# Mutating a minibinder against a PID domain-containing protein

The target is a PID domain-containing protein: MTCVCVCFPSPACNVWFLGSVELESLTGYQAVQKAASLILAMDPPSTSTVVHFKVSAQGITLTDNQRKLFFRRHYTVNTVIFCALDPQERKWTRDGCSSAKMFGFVARKSMNGMENVCHLFAEHDPEQPASAIVNFVSKVMIGSLKK

The starting minibinder is: QEEEEEEEMDKLFEALFEVIQLLQAIKEELEQEGGYSEEYYNMLEAFMDALLSIMWRLFLRRASQ

The predicted pose of the binder on its target:
């Protein structure tokens, strides 16, 4: 048996993790917009780290390879309910190198609750833009669940 | 016309992800049943990852157009 995965890149990418915001029952575009506003307004600024963002059959897995904030977090397909770019198209900049689009996904804290958390990110690699990540999560993963 | 083609591709990717989820359910059922080598479970996982990788690459090319 030959190993097929040697020939293909992982279905994952590196992104900046910017923080998480608890939003009570808010979801949709307003949730992502509010999370971006709150995180950008933080003083002192939130700690950011590069995470490996992986989509799989089980959901989204975030891995902080440098273990600055966490090691690994998993969000099951059933709890991820929305994903979008920042509706105001604000850019996140670090060290003045390049500006990056922000995006987030909204996940329920539990299957029974109406409490939502928005996790906010910024693109890291130009070959893996935030719009592609958002569209893959929202149209492919989330879209498949609503059918 | 272009919108119709994009919608068809979105539906294709949605259907492929559903197939991947079904493969995951099959893998979990076989693991619960037992009697298969660890190699078969690993093979199913690698197959699902390969499909996701192909879908992701095609999706990136489409998004960059």
């Amino acid at each position: 048996m030959t190993c097929v995965c040697v020939c293909f890149p992982s279905p994952a990418c590196n992104v900046w993790f910017l923080g998480s915001v608890e939003l009570e029952s808010l979801t949709g575009y307003q949730a992502v917009q509010k999370a971006a506003s709150l995180i950008l307004a933080m003083d002192p600024p939130s700690t950011s780290t590069v995470v490996h963002f992986k989509v799989s059959a089980q959901g989204i897995t975030l891995t902080d390879n440098q273990r600055k904030l966490f090691f690994r977090r998993h969000y099951t397909v059933n709890t991820v309910i929305f994903c979008a770019l920042d509706p105001q198209e604000r850019k996140w900049t670090r060290d003045g190198c390049s500006s990056a689009k922000m995006f987030g996904f909204v996940a329920r804290k539990s299957m029974n609750g109406m409490e939502n958390v928005c996790h906010l990110f910024a693109e890291h690699d130009p070959e893996q833009p935030a719009s592609a990540i958002v569209n893959f999560v929202s149209k492919v993963m989330i879209g498949s669940l609503k059918k | 016309q272009e919108e119709e083609e994009e919608e068809e591709m979105d539906k294709l990717f949605e259907a492929l992800f559903e197939v991947i989820q079904l493969l995951q359910a099959i893998k979990e059922e076989l693991e619960q049943e037992g009697g298969y080598s660890e190699e078969y479970y690993n093979m199913l996982e690698a197959f699902m990852d390969a499909l996701l990788s192909i879908m992701w690459r095609l999706f990136l090319r489409r998004a960059s157009q």

Every structure and every effect on binding described here is a computed prediction, not a measurement.

## Round 1

Q: Our template, the best design so far, is at first the starting binder. What happens when it takes I20L in helix 1 and S53T in helix 2?

A: Predicted binding is about unchanged, and the template stays. Position 20 moves from the target's A57 to its L145, while T53 keeps serine's hydrogen bond to the backbone of target P9 and also rests against that residue. The binder shifts, gaining a hydrogen bond to target Q58 but losing a salt bridge to target K139, changes that may cancel out.

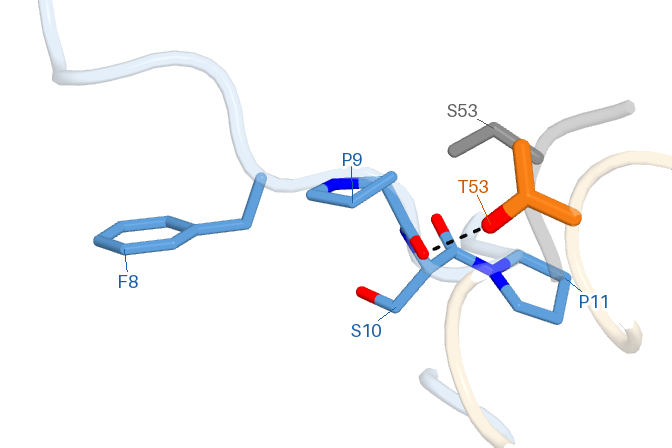
S53T beside target F8, P9, S10 and P11, with the old side chain gray, the new one orange and target residues blue. These views use one predicted model apiece and draw its polar contacts as dashes; the discussion ignores those that don't recur across predictions.

## Round 2

Q: How does the binder fare with I20R, A50V and F59K?

A: It is predicted to bind far worse, with no reliable placement on the target, so we keep the template. There, I20 touches target A57, and F59 lies against target A132, N135, F136 and V140. Putting positive charges at two largely nonpolar contacts is plausibly costly, though no mutation is tested alone.

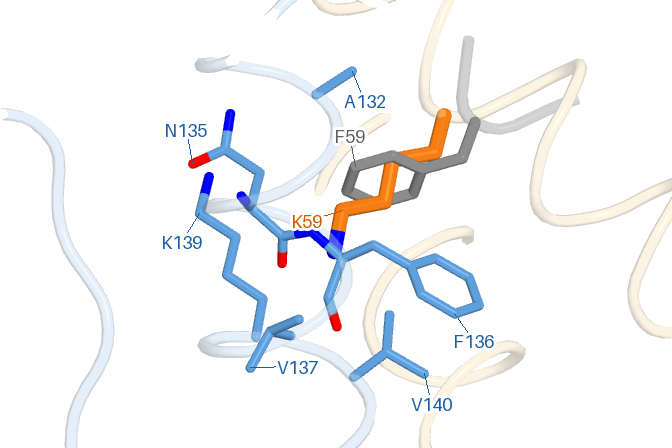
F59K laid onto the template's pose, near target A132, N135, F136, K139 and V140.

## Round 3

Q: What about A50E, L52A and F59I, all in helix 2?

A: Predicted binding is reduced, and the mutations are dropped. The template's L52 sits against target P11 and S56, which alanine may be too short to reach, and isoleucine reshapes the contact with target F136. With no trustworthy pose for the variant, these explanations remain inferences.

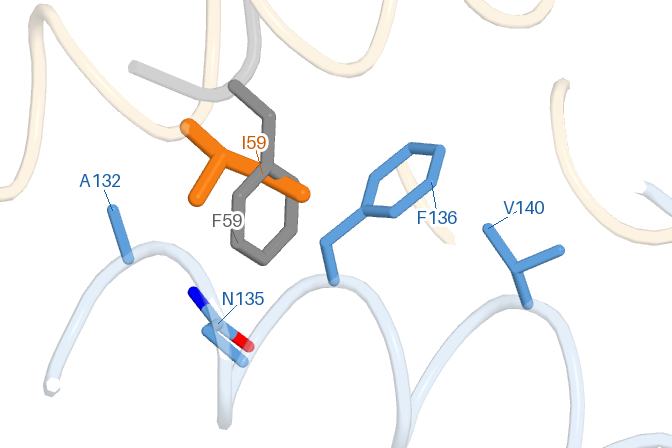
F59I with target A132, N135, F136 and V140.

## Round 4

Q: Suppose we make Q21R and L52E. What follows?

A: The pair is predicted to be harmful and is not kept. The new pose is uncertain, but in the template Q21 only grazes the target, whereas L52 nestles against target P11 and S56. Glutamate there would probably lose water without gaining a good charge partner.

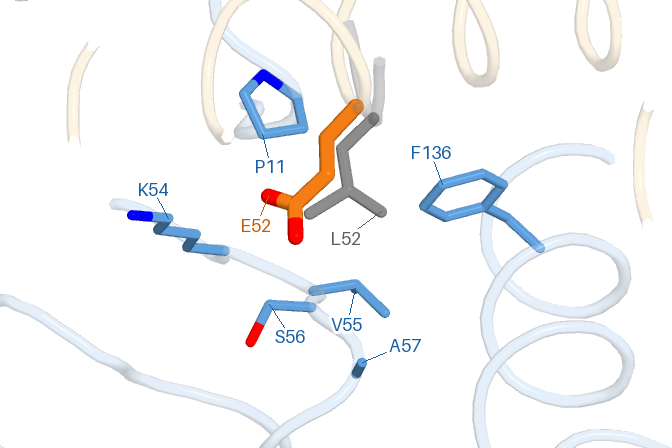
L52E among target P11, K54, S56, A57 and F136.

## Round 5

Q: What do D10E, I20Q and R57L do together?

A: Predicted affinity decreases, and the template stands. D10E lengthens the side chain that forms a salt bridge with target K139, I20Q puts a polar amide where isoleucine meets target A57, and R57L removes a charge near target P9. No dependable pose emerges to show which matters.

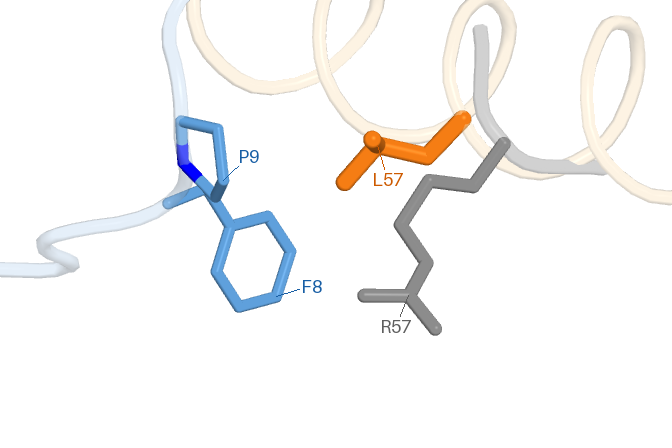
R57L near target F8 and P9.

## Round 6

Q: What would you expect from E14K and A50P?

A: They are predicted to impair binding and are discarded. E14K reverses a charge next to target G143, and A50P puts proline within helix 2. Proline cannot donate a backbone hydrogen bond, so a disturbed helix is a reasonable suspect, although the variant has no clear pose to check.

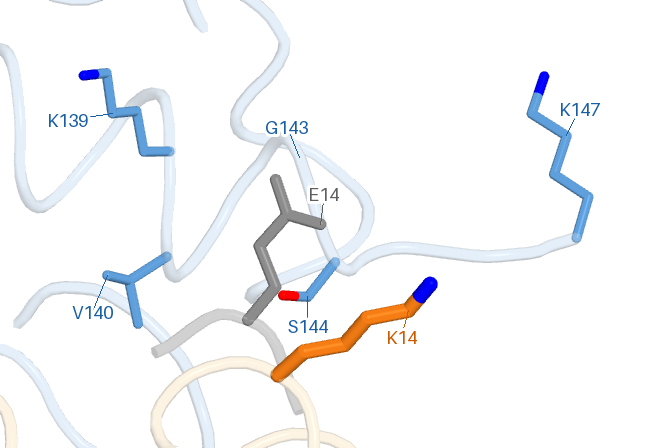
E14K with target K139, G143, S144 and K147.

## Round 7

Q: Where do I20M and D49V take us?

A: This variant is predicted to bind worse, and the template remains. Its I20 contacts target A57, and its D49 lightly brushes target P11 and K54. Valine removes a possible attraction to that lysine and suits helices less well than many nonpolar residues, but without a settled pose the cause stays open.

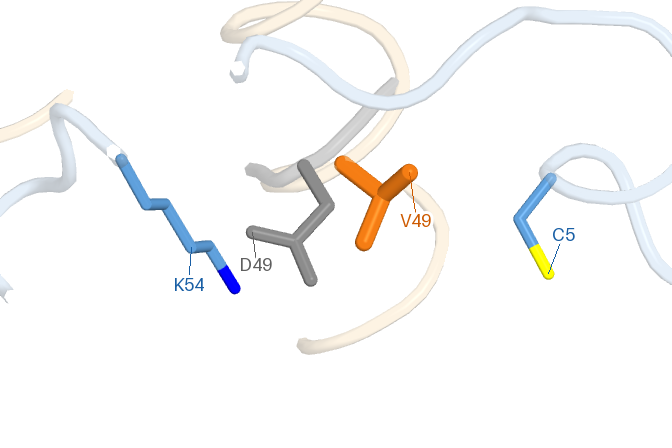
D49V laid onto the template's pose, near target C5 and K54.

## Round 8

Q: What is the effect of E38Q, I54M and R57M?

A: They are predicted to be roughly harmless, and the template is unchanged. Position 54 gives up target F8, position 57 loses its faint touch on target P9, and position 38 stays clear of the interface. Binder S53 picks up target S10. The lost loop contacts appear dispensable.

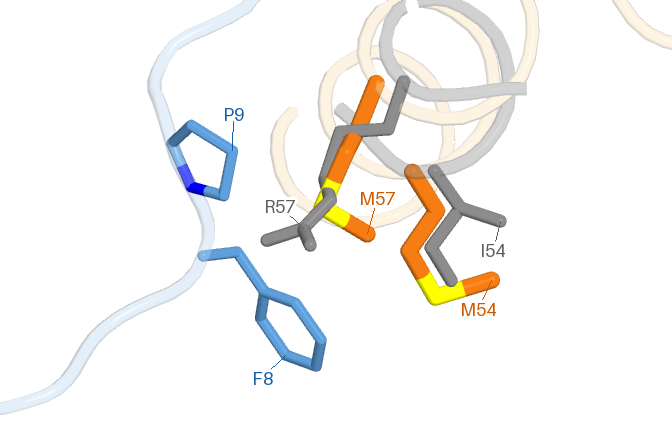
R57M and I54M beside target F8 and P9.

## Round 9

Q: What comes of F17L and Q24F, both in helix 1?

A: Predicted binding is greatly improved, and this becomes the template. Where Q24 meets only target A57, F24 also reaches V77, V140 and M141, a nonpolar patch well suited to an aromatic ring. The smaller L17 gives up target S56, M141 and S144, keeps V140 and adds K139.

The binder shifts, so that Q21 hydrogen-bonds to the backbone of target K139 and D10 loses its salt bridge. Shrinking residue 17 may let the ring at 24 settle in, but the credit belongs to the pair.

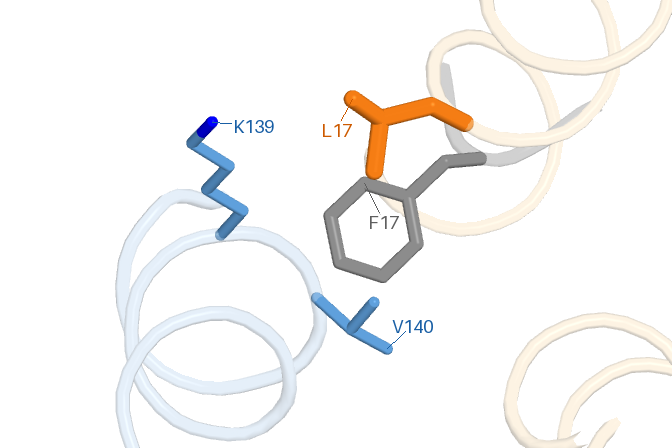
F17L with target K139 and V140, the old binder laid onto the new pose.

## Round 10

Q: How does this template respond to L17D and Q21Y?

A: Predicted affinity decreases sharply, no convincing pose remains, and neither mutation is kept. Aspartate puts a charge where leucine covers target V140, which nearby K139 may be unable to offset. Tyrosine replaces the glutamine that bonds to the backbone of target K139, so both changes could contribute.

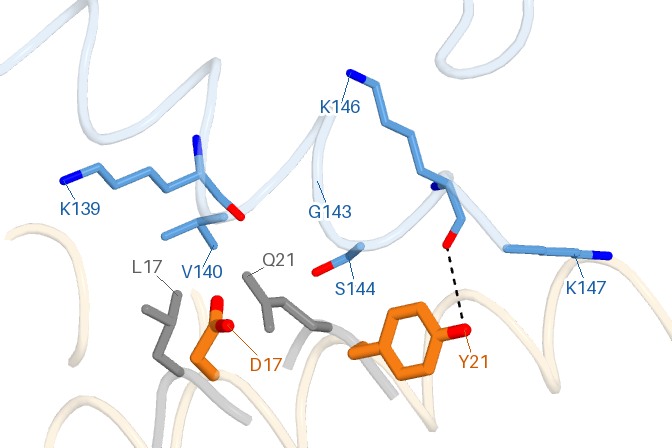
Q21Y and L17D near target K139, V140, G143 and S144.

## Round 11

Q: Now take E45V, F47R and F59T in helix 2. What is your guess?

A: The design is predicted to bind far better and becomes the template. V45 still touches target Q58 but loses glutamate's hydrogen bond to it, while binder K27 gains one. T59 sits against target A132 and F136, releasing N135, K139 and V140. Position 47 has no lasting contact before or after.

Helix 1 readjusts too: F13 reaches target V140 and F24 reaches target L145, while Q21 loses its backbone bond. A small polar residue at 59 may allow better seating, though its effect is not isolated.

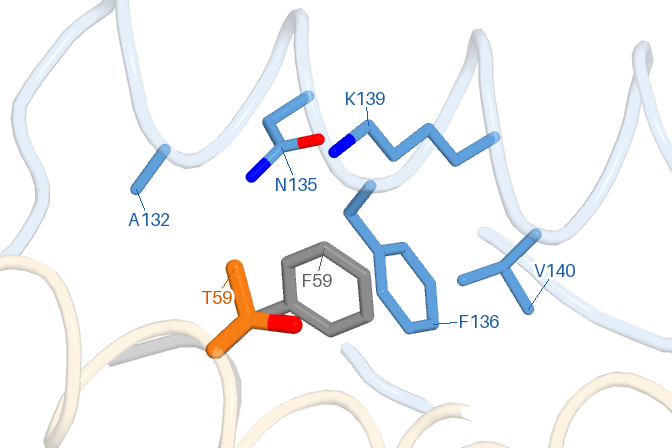
F59T with target A132, N135, F136, K139 and V140.

## Round 12

Q: What do E6R, I20H and L22T bring to helix 1?

A: They are predicted to be helpful, and all three join the template. I20 by now only skims target V140 and S144, whereas H20 hydrogen-bonds to the V140 backbone. Binder L52 also gains target V140, and F13 moves from it to K139. Positions 6 and 22 make no steady contact, so histidine is the likeliest contributor, though unproven.

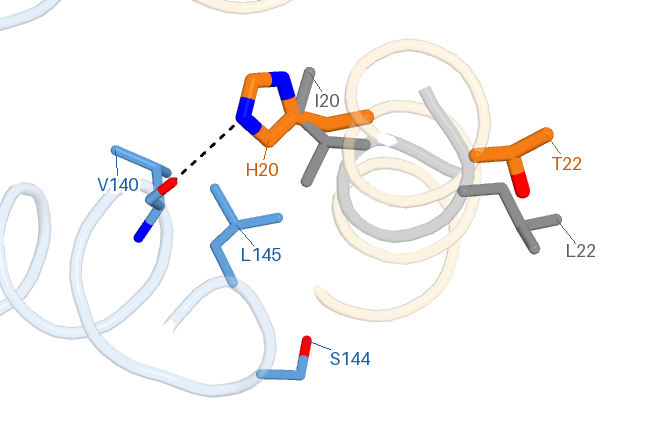
I20H and L22T, shown with target V140, S144 and L145.

## Round 13

Q: What happens with E29R, A50R and S53A?

A: Predicted binding is essentially unchanged, so the template stays. Positions 29 and 50 are off the interface before and after, which probably explains why arginine fits. A53 rests on target F8, where serine only skirts the F8 to P11 loop, with no evident net benefit.

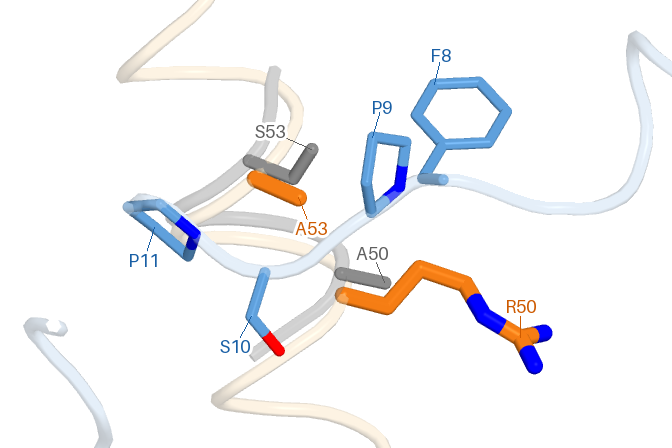
S53A and A50R with target F8, P9, S10 and P11.

## Round 14

Q: How do V45A, D49W and A50G play out?

A: Predicted binding is greatly reduced, the pose becomes unreliable, and the set is rejected. The template's D49 hydrogen-bonds to the backbone of target A57, a role bulky tryptophan is unlikely to fill. Glycine may also loosen helix 2, and alanine trims a marginal contact with target A57 and Q58.

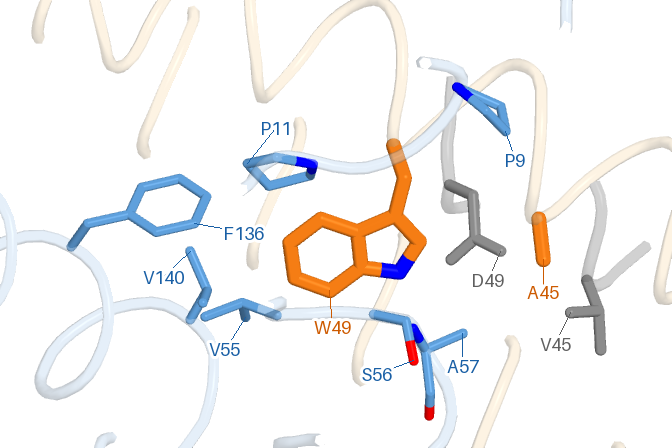
D49W and V45A laid onto the template's pose, near target P11, V55, S56 and A57.

## Round 15

Q: What would F13D, F24I and A63R do?

A: They are predicted to impair binding severely and are not carried forward. In the template, F13 lies on target F136 and K139, F24 lies on target V77 and L145, and A63 just reaches target A132. Removing both rings probably strips away nonpolar contact, though there is no firm pose to confirm it.

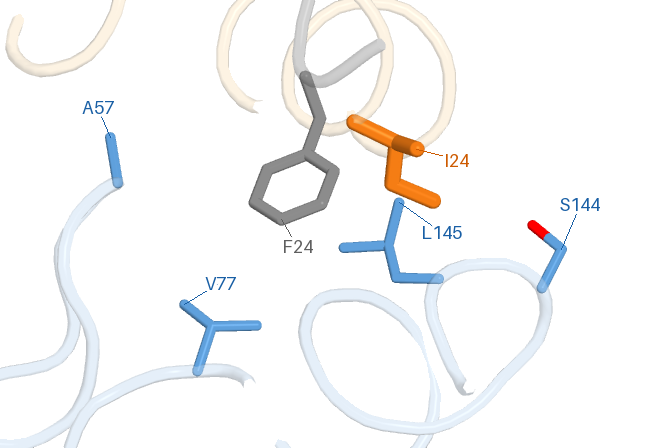
F24I laid onto the template's pose, among target A57, V77, S144 and L145.

## Round 16

Q: And Y41N, M48I and S53A?

A: The variant is predicted to bind far worse and cannot be placed reliably, so the template holds. Its Y41 hydrogen-bonds to target Q58, and its M48 leans on target A57. Shorter asparagine and branched isoleucine may fail to reach these partners. Since S53A is tolerated in round 13, suspicion falls on the other two.

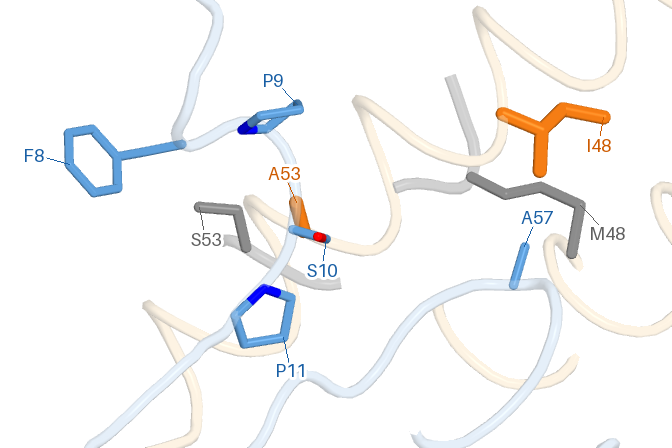
S53A and M48I laid onto the template's pose, with target F8, P9, P11 and A57.

## Round 17

Q: What results from L17M, Q21R and A50G?

A: Predicted affinity decreases steeply, and we retain the template. M17 keeps target V140 but loses K139, and R21 hardly reaches target S144, with which Q21 forms a hydrogen bond. Binder H20 switches its bond from the target's V140 backbone to S144, and binder M55 replaces L52 against V140. This rearrangement may account for the loss, as may glycine's weakening of the helix.

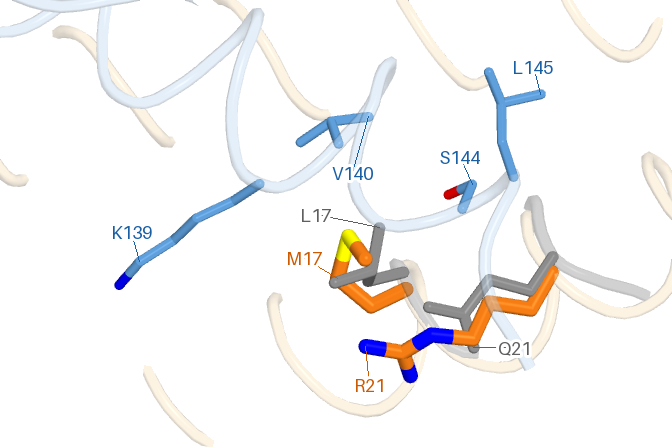
L17M and Q21R with target K139, V140, S144 and L145.

## What this target wants

The best design comes from round 12 and is predicted to bind far better than the start. It carries E6R, F17L, I20H, L22T, Q24F, E45V, F47R and F59T.

Its sequence is: QEEEEREEMDKLFEALLEVHQTLFAIKEELEQEGGYSEEYYNMLVARMDALLSIMWRLTLRRASQ

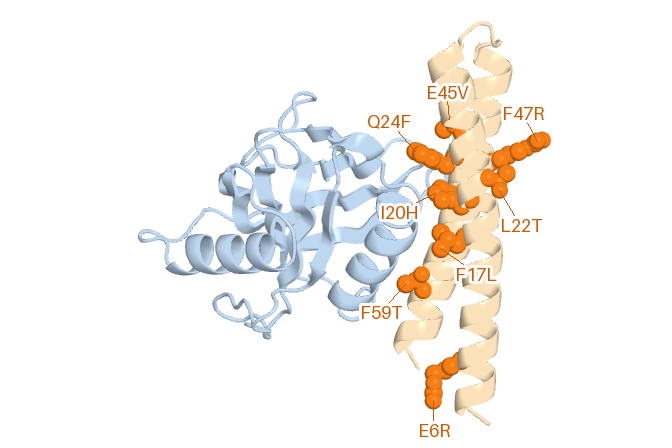
The final complex, with the target pale blue, the binder pale orange and side chains that differ from the start as orange spheres.

The predictions favor a nonpolar core supplied by both binder helices. From helix 1, aromatic F13 and aliphatic L17 cover the target's F136, K139 and V140, while the ring of F24 meets its V77 and L145. From helix 2, L52 and W56 both contact target P11 and F136, M48 meets target A57, and L60 meets target Q128. W56 and L60 are never varied, so their value is inferred from contacts alone. At binder position 59, a small threonine is enough.

Around this core, the predictions favor side chains that can hydrogen-bond: H20 to the backbone of target V140, Q21 to target S144, K27 and Y41 to target Q58, and D49 to the backbone of target A57. Acidic E14 adds a salt bridge to target K139.

They disfavor sets of mutations that put charge at binder positions 13, 17 or 52, remove the ring at 24, replace the polar partners at 21, 41 or 49, or bring proline or glycine into helix 2. Arginine is tolerated off the interface, at 6, 29, 47 and 50. Because every round combines mutations, each preference for a single position remains an inference.